Substitutions in a minibinder against a hotdog fold thioesterase

Target, a hotdog fold thioesterase from Pseudomonadota, or possibly one domain of it: MDMSTGVDVDERAKQCAQAMVARDDASRELGIRLKVIHPGHAIMDMKIKPWMANGDGVCHGGLLFSLADTAMAFASNSRDDSYVAMSASIEFLSSARLGETVTAVAREEHRRGRTATYSVAVTDPSGNRVAQFLGRTYRVRGSVIDGPRSIPK

Starting minibinder, 71 residues: MSVEEKLFKVLDGIANVDDDKLEETIIELIEKVTGKEVSEENRKIVEKIAEDKEKDGFISAPGINPILRSQ

Predicted structure:
Amino acid sequence: MDMSTGVDVDERAKQCAQAMVARDDASRELGIRLKVIHPGHAIMDMKIKPWMANGDGVCHGGLLFSLADTAMAFASNSRDDSYVAMSASIEFLSSARLGETVTAVAREEHRRGRTATYSVAVTDPSGNRVAQFLGRTYRVRGSVIDGPRSIPK
Amino acid sequence: MSVEEKLFKVLDGIANVDDDKLEETIIELIEKVTGKEVSEENRKIVEKIAEDKEKDGFISAPGINPILRSQ
Repeated sequence: MDMSTGVDVDERAKQCAQAMVARDDASRELGIRLKVIHPGHAIMDMKIKPWMANGDGVCHGGLLFSLADTAMAFASNSRDDSYVAMSASIEFLSSARLGETVTAVAREEHRRGRTATYSVAVTDPSGNRVAQFLGRTYRVRGSVIDGPRSIPK
Repeated sequence: MSVEEKLFKVLDGIANVDDDKLEETIIELIEKVTGKEVSEENRKIVEKIAEDKEKDGFISAPGINPILRSQ
């Protein structure tokens, strides 16, 4: 699509995702990887490494939360409007085992005014639901592609 | 099934597909959700998606929605 004739929403989502990947040191260190981006929709994965184990030998719940939260962040920032996490809840439904790669699928459920709601399903390689996350985001000033330093004050 | 539901089925089904099978798998999934063969013109769009994934490291699917609507 020619940018001079209109906004290509898929190309914009790609550009937003590229900008976020470049900035997101925490996700990089955790091994959280972007698999799919689409407006309001993101799929991420993360391999469960030995250091991620809690005292019971399974993936720490806080790291599953980090994966789901990251997926929501990519989905919510996919239209170049800058959103931050406002609130979230998570249900831990089954364990994620060492050596497995878990997948988080974030989908926008509703967007109204300055807030939006996202669901994130985290599954193991067999399709079992490891966790279910529900979050709300809040729009702040600025552009995802340009980043915080480009926001006029 | 809505076009948006078809799109999500395609995107979800290809998230973990190896690069060497990505193009073929996208085509298979589109044909599965639409019940129609993907045209030669639309196969070129899918080829571009697979090429872009190899460069970008993730899937951004410009053009799949129009393919689903056109079929």

The site on the target combines a helix bearing D10, K14, A17 and Q18 with strands bearing L34 through H38, H41, I43, D45, T103 and R107. The binder meets it with helices 1, 3 and 4 and a loop containing F58, I59 and S60. All structures and binding outcomes here are computed, not measured. Each trial makes one substitution in the baseline, the best binder so far, and only improvements carry forward.

Binder P62, in helix 4, rests against target D10. Does P62T send predicted binding up, down, or leave it flat? Far down. The variant has no reliable bound arrangement. Proline's ring restricts the backbone, so it may hold the shape needed where the loop enters the helix.

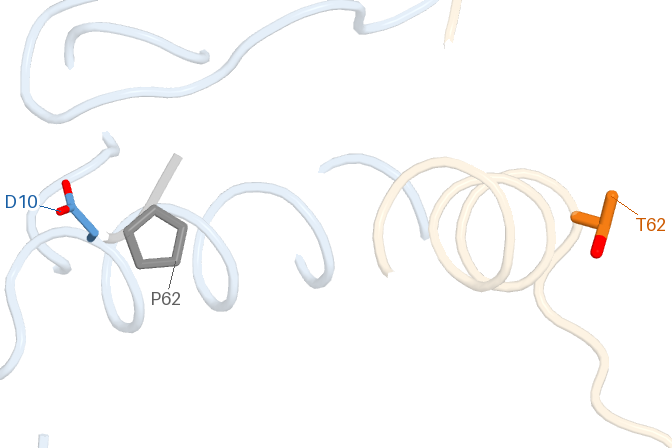
P62T is overlaid on the baseline's pose near target D10, with the old side chain gray, the new one orange and target residues blue. Here and below, any dashes link polar atoms that lie close in one sampled model; the text counts only contacts that most of the models share.

Binder I59 forms backbone hydrogen bonds with target K35 and I37 and leans on target V36. Is I59V likely to harm binding? Yes, it is predicted to be harmful. Valine keeps the hydrogen bonds but, being one carbon smaller, loses the V36 contact. That probably explains the drop, though binder K55 also comes near the like-charged target K14.

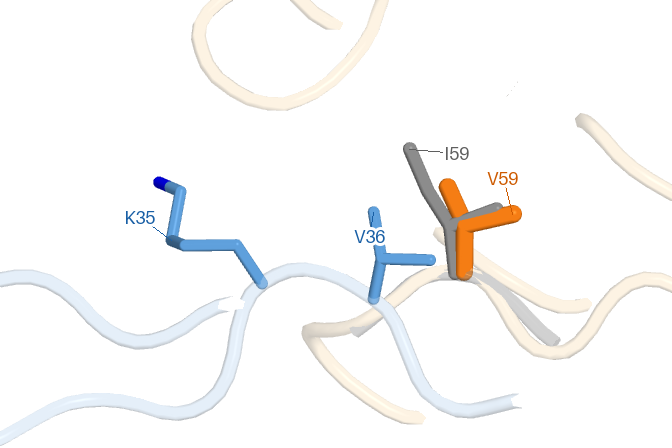
I59V is shown with target K35 and V36.

Binder L11, in helix 1, lies against target V36 and H38. How does L11F alter the interaction? The modelled interaction is greatly diminished. The ring keeps both partners and adds target H41, while binder A61 gains contact with target D10 and H38. However, binder I59 loses its packing with V36, suggesting that the extra bulk disturbs the loop.

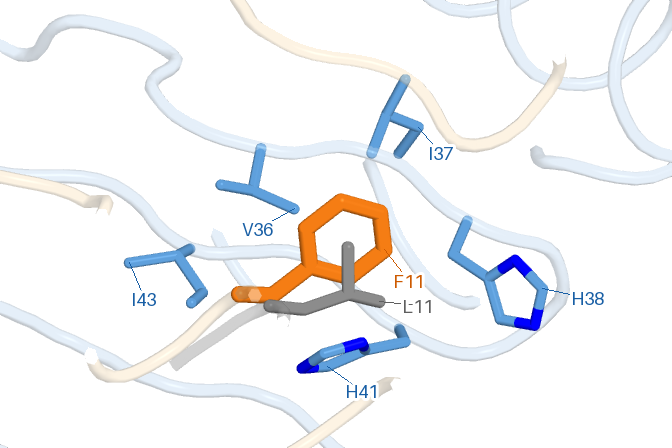
L11F is shown with target V36, I37, H38, H41 and I43.

Binder N16, in a loop after helix 1, hydrogen bonds to target T103. Is the N16S variant expected to bind less well than the baseline? Yes, much less well. Serine only grazes T103 and is probably too short to keep the bond. Binder K53 also approaches target K35, which may add repulsion.

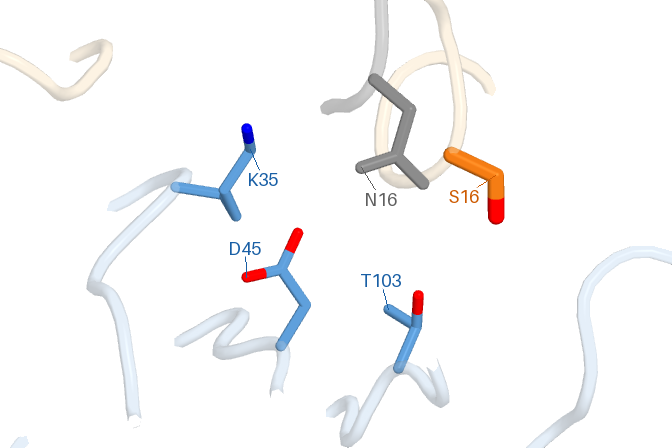
N16S is shown with target K35, D45 and T103.

Binder A61, in helix 4, brushes target D10 and I37. Is A61V deleterious to predicted binding? No, it is roughly neutral, and the baseline keeps alanine. Valine makes only faint contact with target D10 and H38, so its extra carbons seem to fit without contributing much.

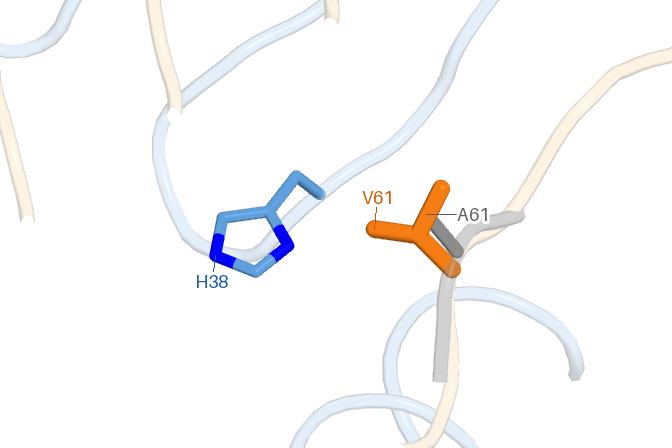
A61V is shown with target H38.

Binder F8, in helix 1, sits against target H41. With F8M, is computed binding up, down, or flat? Down. Methionine touches both H38 and H41 on the target, but a flexible chain may be a poorer partner for histidine than a flat aromatic ring.

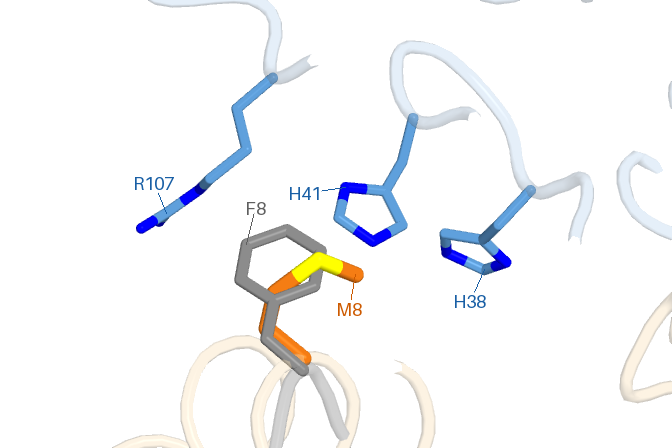
F8M is shown with target H38, H41 and R107.

Binder F58 nestles between the target's helix (K14, A17, Q18) and strand (L34, K35, I37). Is F58Y likely to be harmful to binding? Yes, the predicted harm is large. No dependable complex emerges. Tyrosine adds only a hydroxyl, which suggests that this pocket lacks either the room or a polar partner for it.

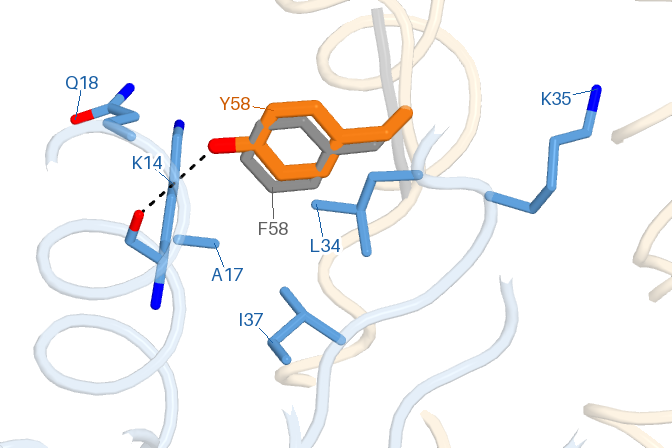
F58Y is shown with target K14, A17, Q18, L34, K35 and I37.

How does F58L, which replaces the binder's ring in that same pocket with a branched aliphatic chain, alter the interaction? It is predicted to be sharply diminished. The binder again cannot be placed with confidence. Hydrophobicity alone appears insufficient, perhaps because leucine cannot fill the space as the ring does.

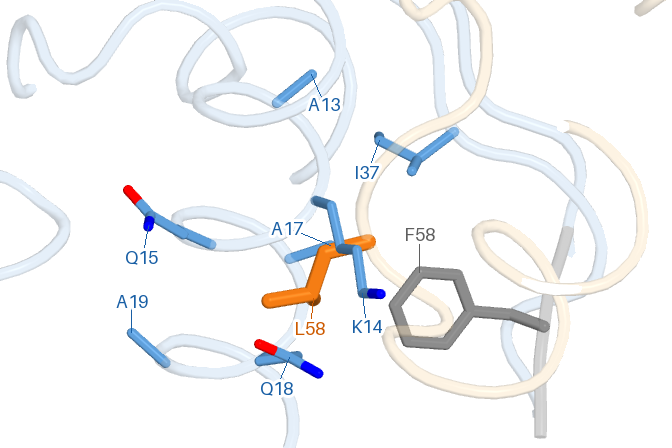
L58 of the F58L variant is overlaid on the baseline's pose among target residues including K14, A17, Q18 and I37.

Binder R69, in helix 4, has no lasting contact with the target. Does the R69L variant bind less well than the baseline? No, it is predicted to bind better, and R69L joins the baseline. Leucine makes no consistent contact either, so the interface does not explain the gain. An effect on the binder's own fold is possible.

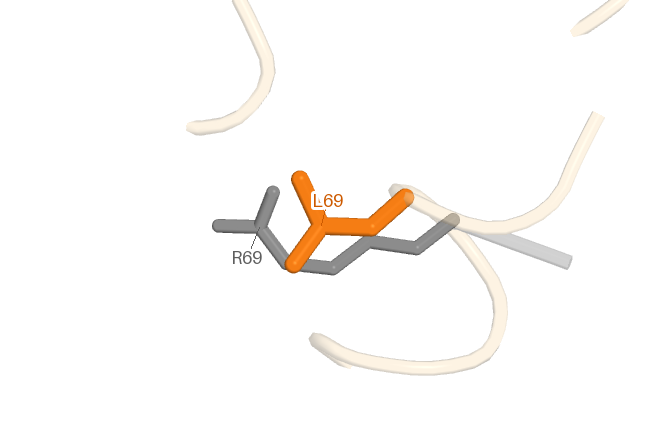
R69L is shown with no target residue close enough to draw.

Binder A61 now only skims target D10. Is A61S deleterious to modelled binding? Yes, it is deleterious. Serine hydrogen bonds to target D10 and H38 and presses against H38, but the backbone of binder G63 loses its hydrogen bond to D10. Since valine is tolerated here, polarity is a likelier problem than size: the new bonds may not repay the cost of stripping water from a hydroxyl.

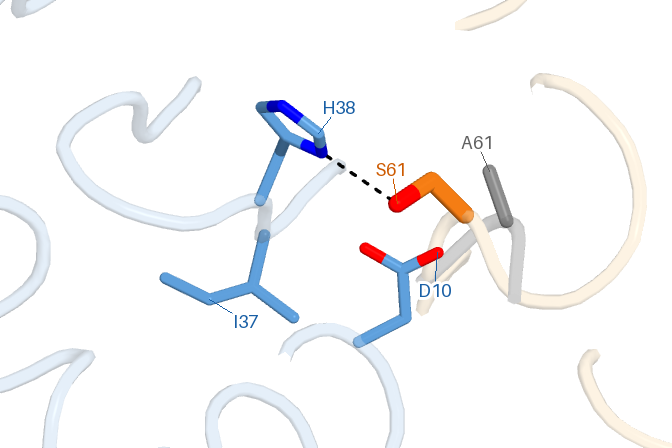
A61S is shown with target D10, I37 and H38.

In the current baseline, binder N16 lightly touches target K35, D45 and T103. Is predicted binding up, down, or flat with N16L? Down, by a wide margin. Leucine settles against T103, and the bond from binder G63 to target D10 is lost. Taken with the serine result, this suggests that both the length and the polar amide of asparagine matter.

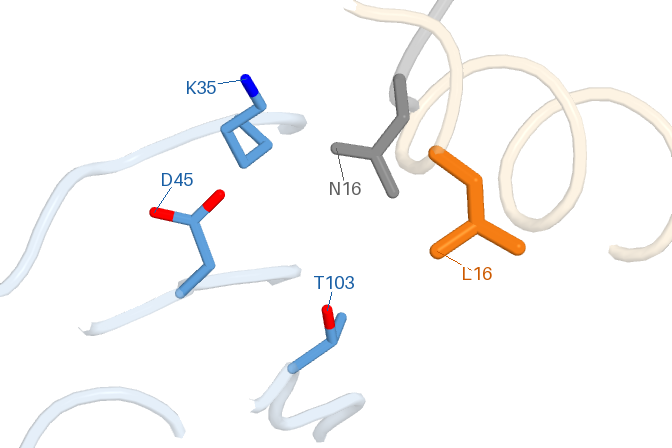
N16L is shown with target K35, D45 and T103.

Binder F58 still fills the pocket between the target's helix and strand. Is F58H likely to harm binding? Yes, it is expected to be very harmful. The variant finds no trustworthy placement. Histidine is aromatic but smaller and more polar, so the pocket seems to need phenylalanine's particular size together with its nonpolar surface.

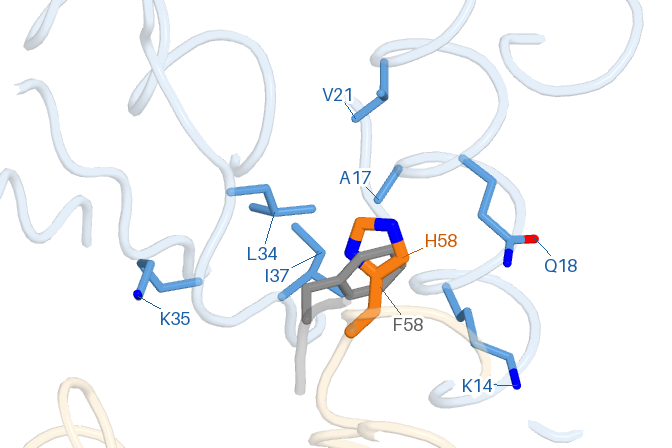
F58H is overlaid on the baseline's pose with target K14, A17, Q18, V21, L34, K35 and I37.

Binder D56, in helix 3, forms a salt bridge with target K14. How does D56F alter the interaction? The computed interaction is much diminished. Phenylalanine lies against target K14 and Q18, but packing against these polar residues apparently cannot replace the charge pair.

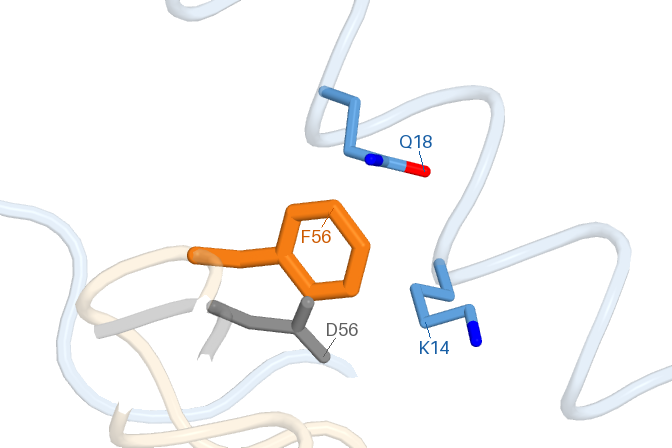
D56F is shown with target K14 and Q18.

Binder P66, in helix 4, makes no persistent target contact. Does the P66K variant bind less well than the baseline? No, it is modelled as binding better, and P66K carries forward. Lysine lies along target D10 and forms a salt bridge with it, the likely source of the gain. Other changes are mixed. Binder K48 pairs with target E11 but nears the like-charged target K14, binder D52 nears E11, and binder G63 loses its bond to D10, which therefore seems dispensable here.

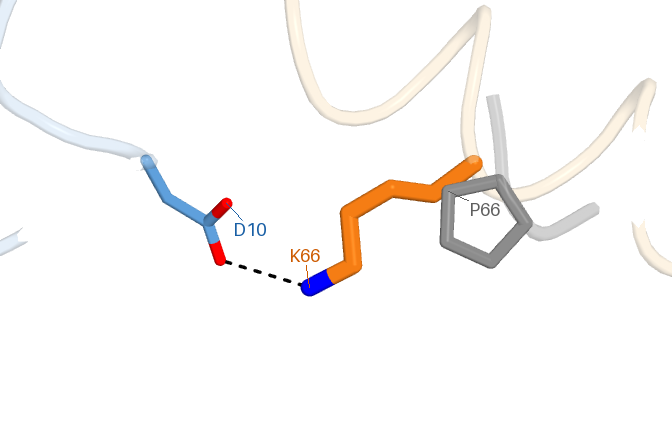
P66K is shown with target D10.

Binder N65, also in helix 4, rests on target H38. Is N65H deleterious to predicted binding? No, it is advantageous, and it enters the baseline. Histidine keeps the packing and adds a hydrogen bond to H38. This plausibly outweighs the loss of binder K48's salt bridge to target E11 and of binder D56's packing against target K14.

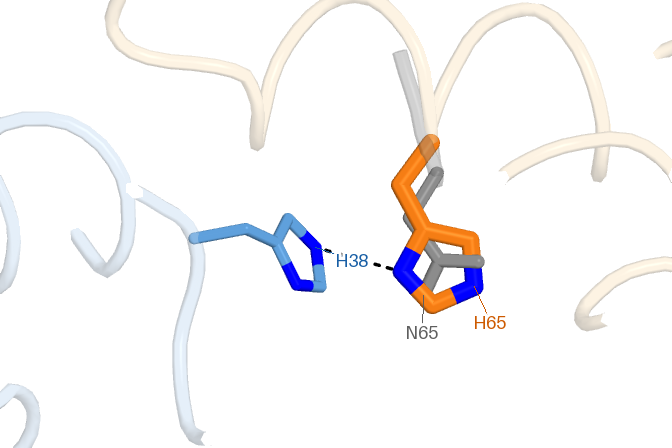
N65H is shown with target H38.

Binder F8 now lies against target H41 and R107. With F8Y, is expected binding up, down, or flat? About flat, so phenylalanine stays. Tyrosine keeps both contacts, which fits the idea that this position favors an aromatic ring and has room for a hydroxyl.

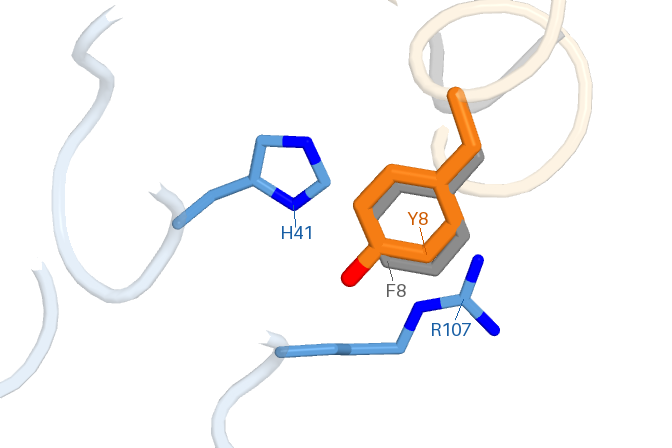
F8Y is shown with target H41 and R107.

Binder K53, in helix 3, has no regular partner on the target. Is K53F likely to be harmful to binding? Yes, the predicted loss is large. Phenylalanine finds no partner either, so contacts do not account for the result. Trading a charge for a bulky hydrophobic group may disturb the binder itself.

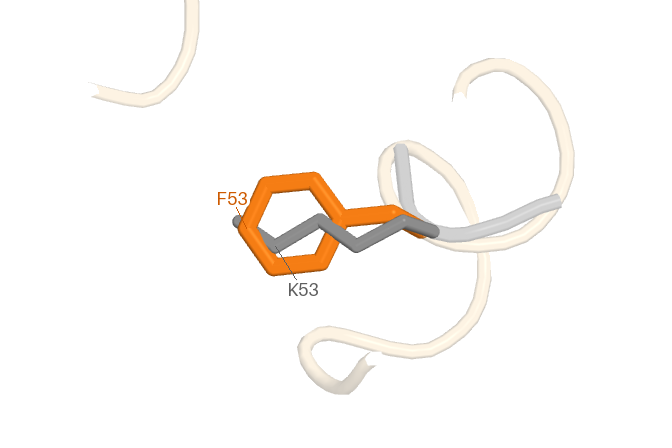
K53F is shown with no target residue near enough to draw.

The best design carries N65H, P66K and R69L. Its interface is modelled with confidence, and it is predicted to bind far better than the starting design.

Its sequence is: MSVEEKLFKVLDGIANVDDDKLEETIIELIEKVTGKEVSEENRKIVEKIAEDKEKDGFISAPGIHKILLSQ

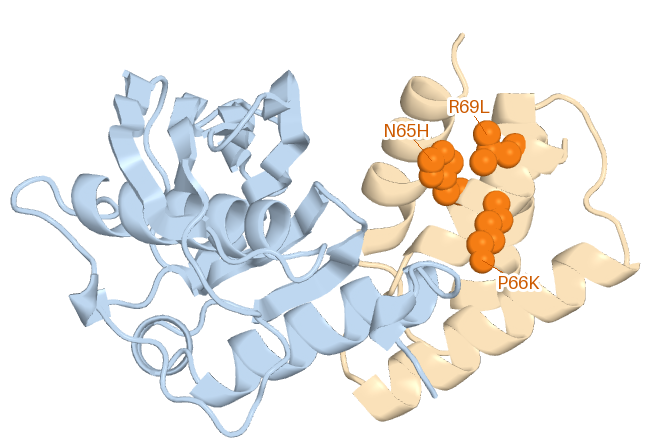
The final complex is shown with the target pale blue, the binder pale orange and the side chains that differ from the start as orange spheres.

Against this target, the predictions favor a binder loop with phenylalanine at 58 to fill the pocket between helix and strand, and isoleucine at 59 to cover target V36 while its backbone pairs with the strand. On binder helix 1, they favor an aromatic ring at 8 and leucine at 11, followed by asparagine at 16 in the next loop. Binder L7, D12 and A15 meet target H38, R107 and I43 respectively, though no trial tests them.

Around this core, the predictions favor complementary polar groups: binder D52 and D56 opposite target K14, lysine at 66 opposite target D10, and histidine at 65 beside target H38. They also favor proline at 62, a small nonpolar residue at 61 and, for reasons the contacts do not reveal, lysine at 53 and leucine at 69. They argue against replacing binder F58 even with a similar residue, enlarging L11, shortening I59, adding a hydroxyl at 61, or trading polar N16 or charged D56 for hydrophobic contact.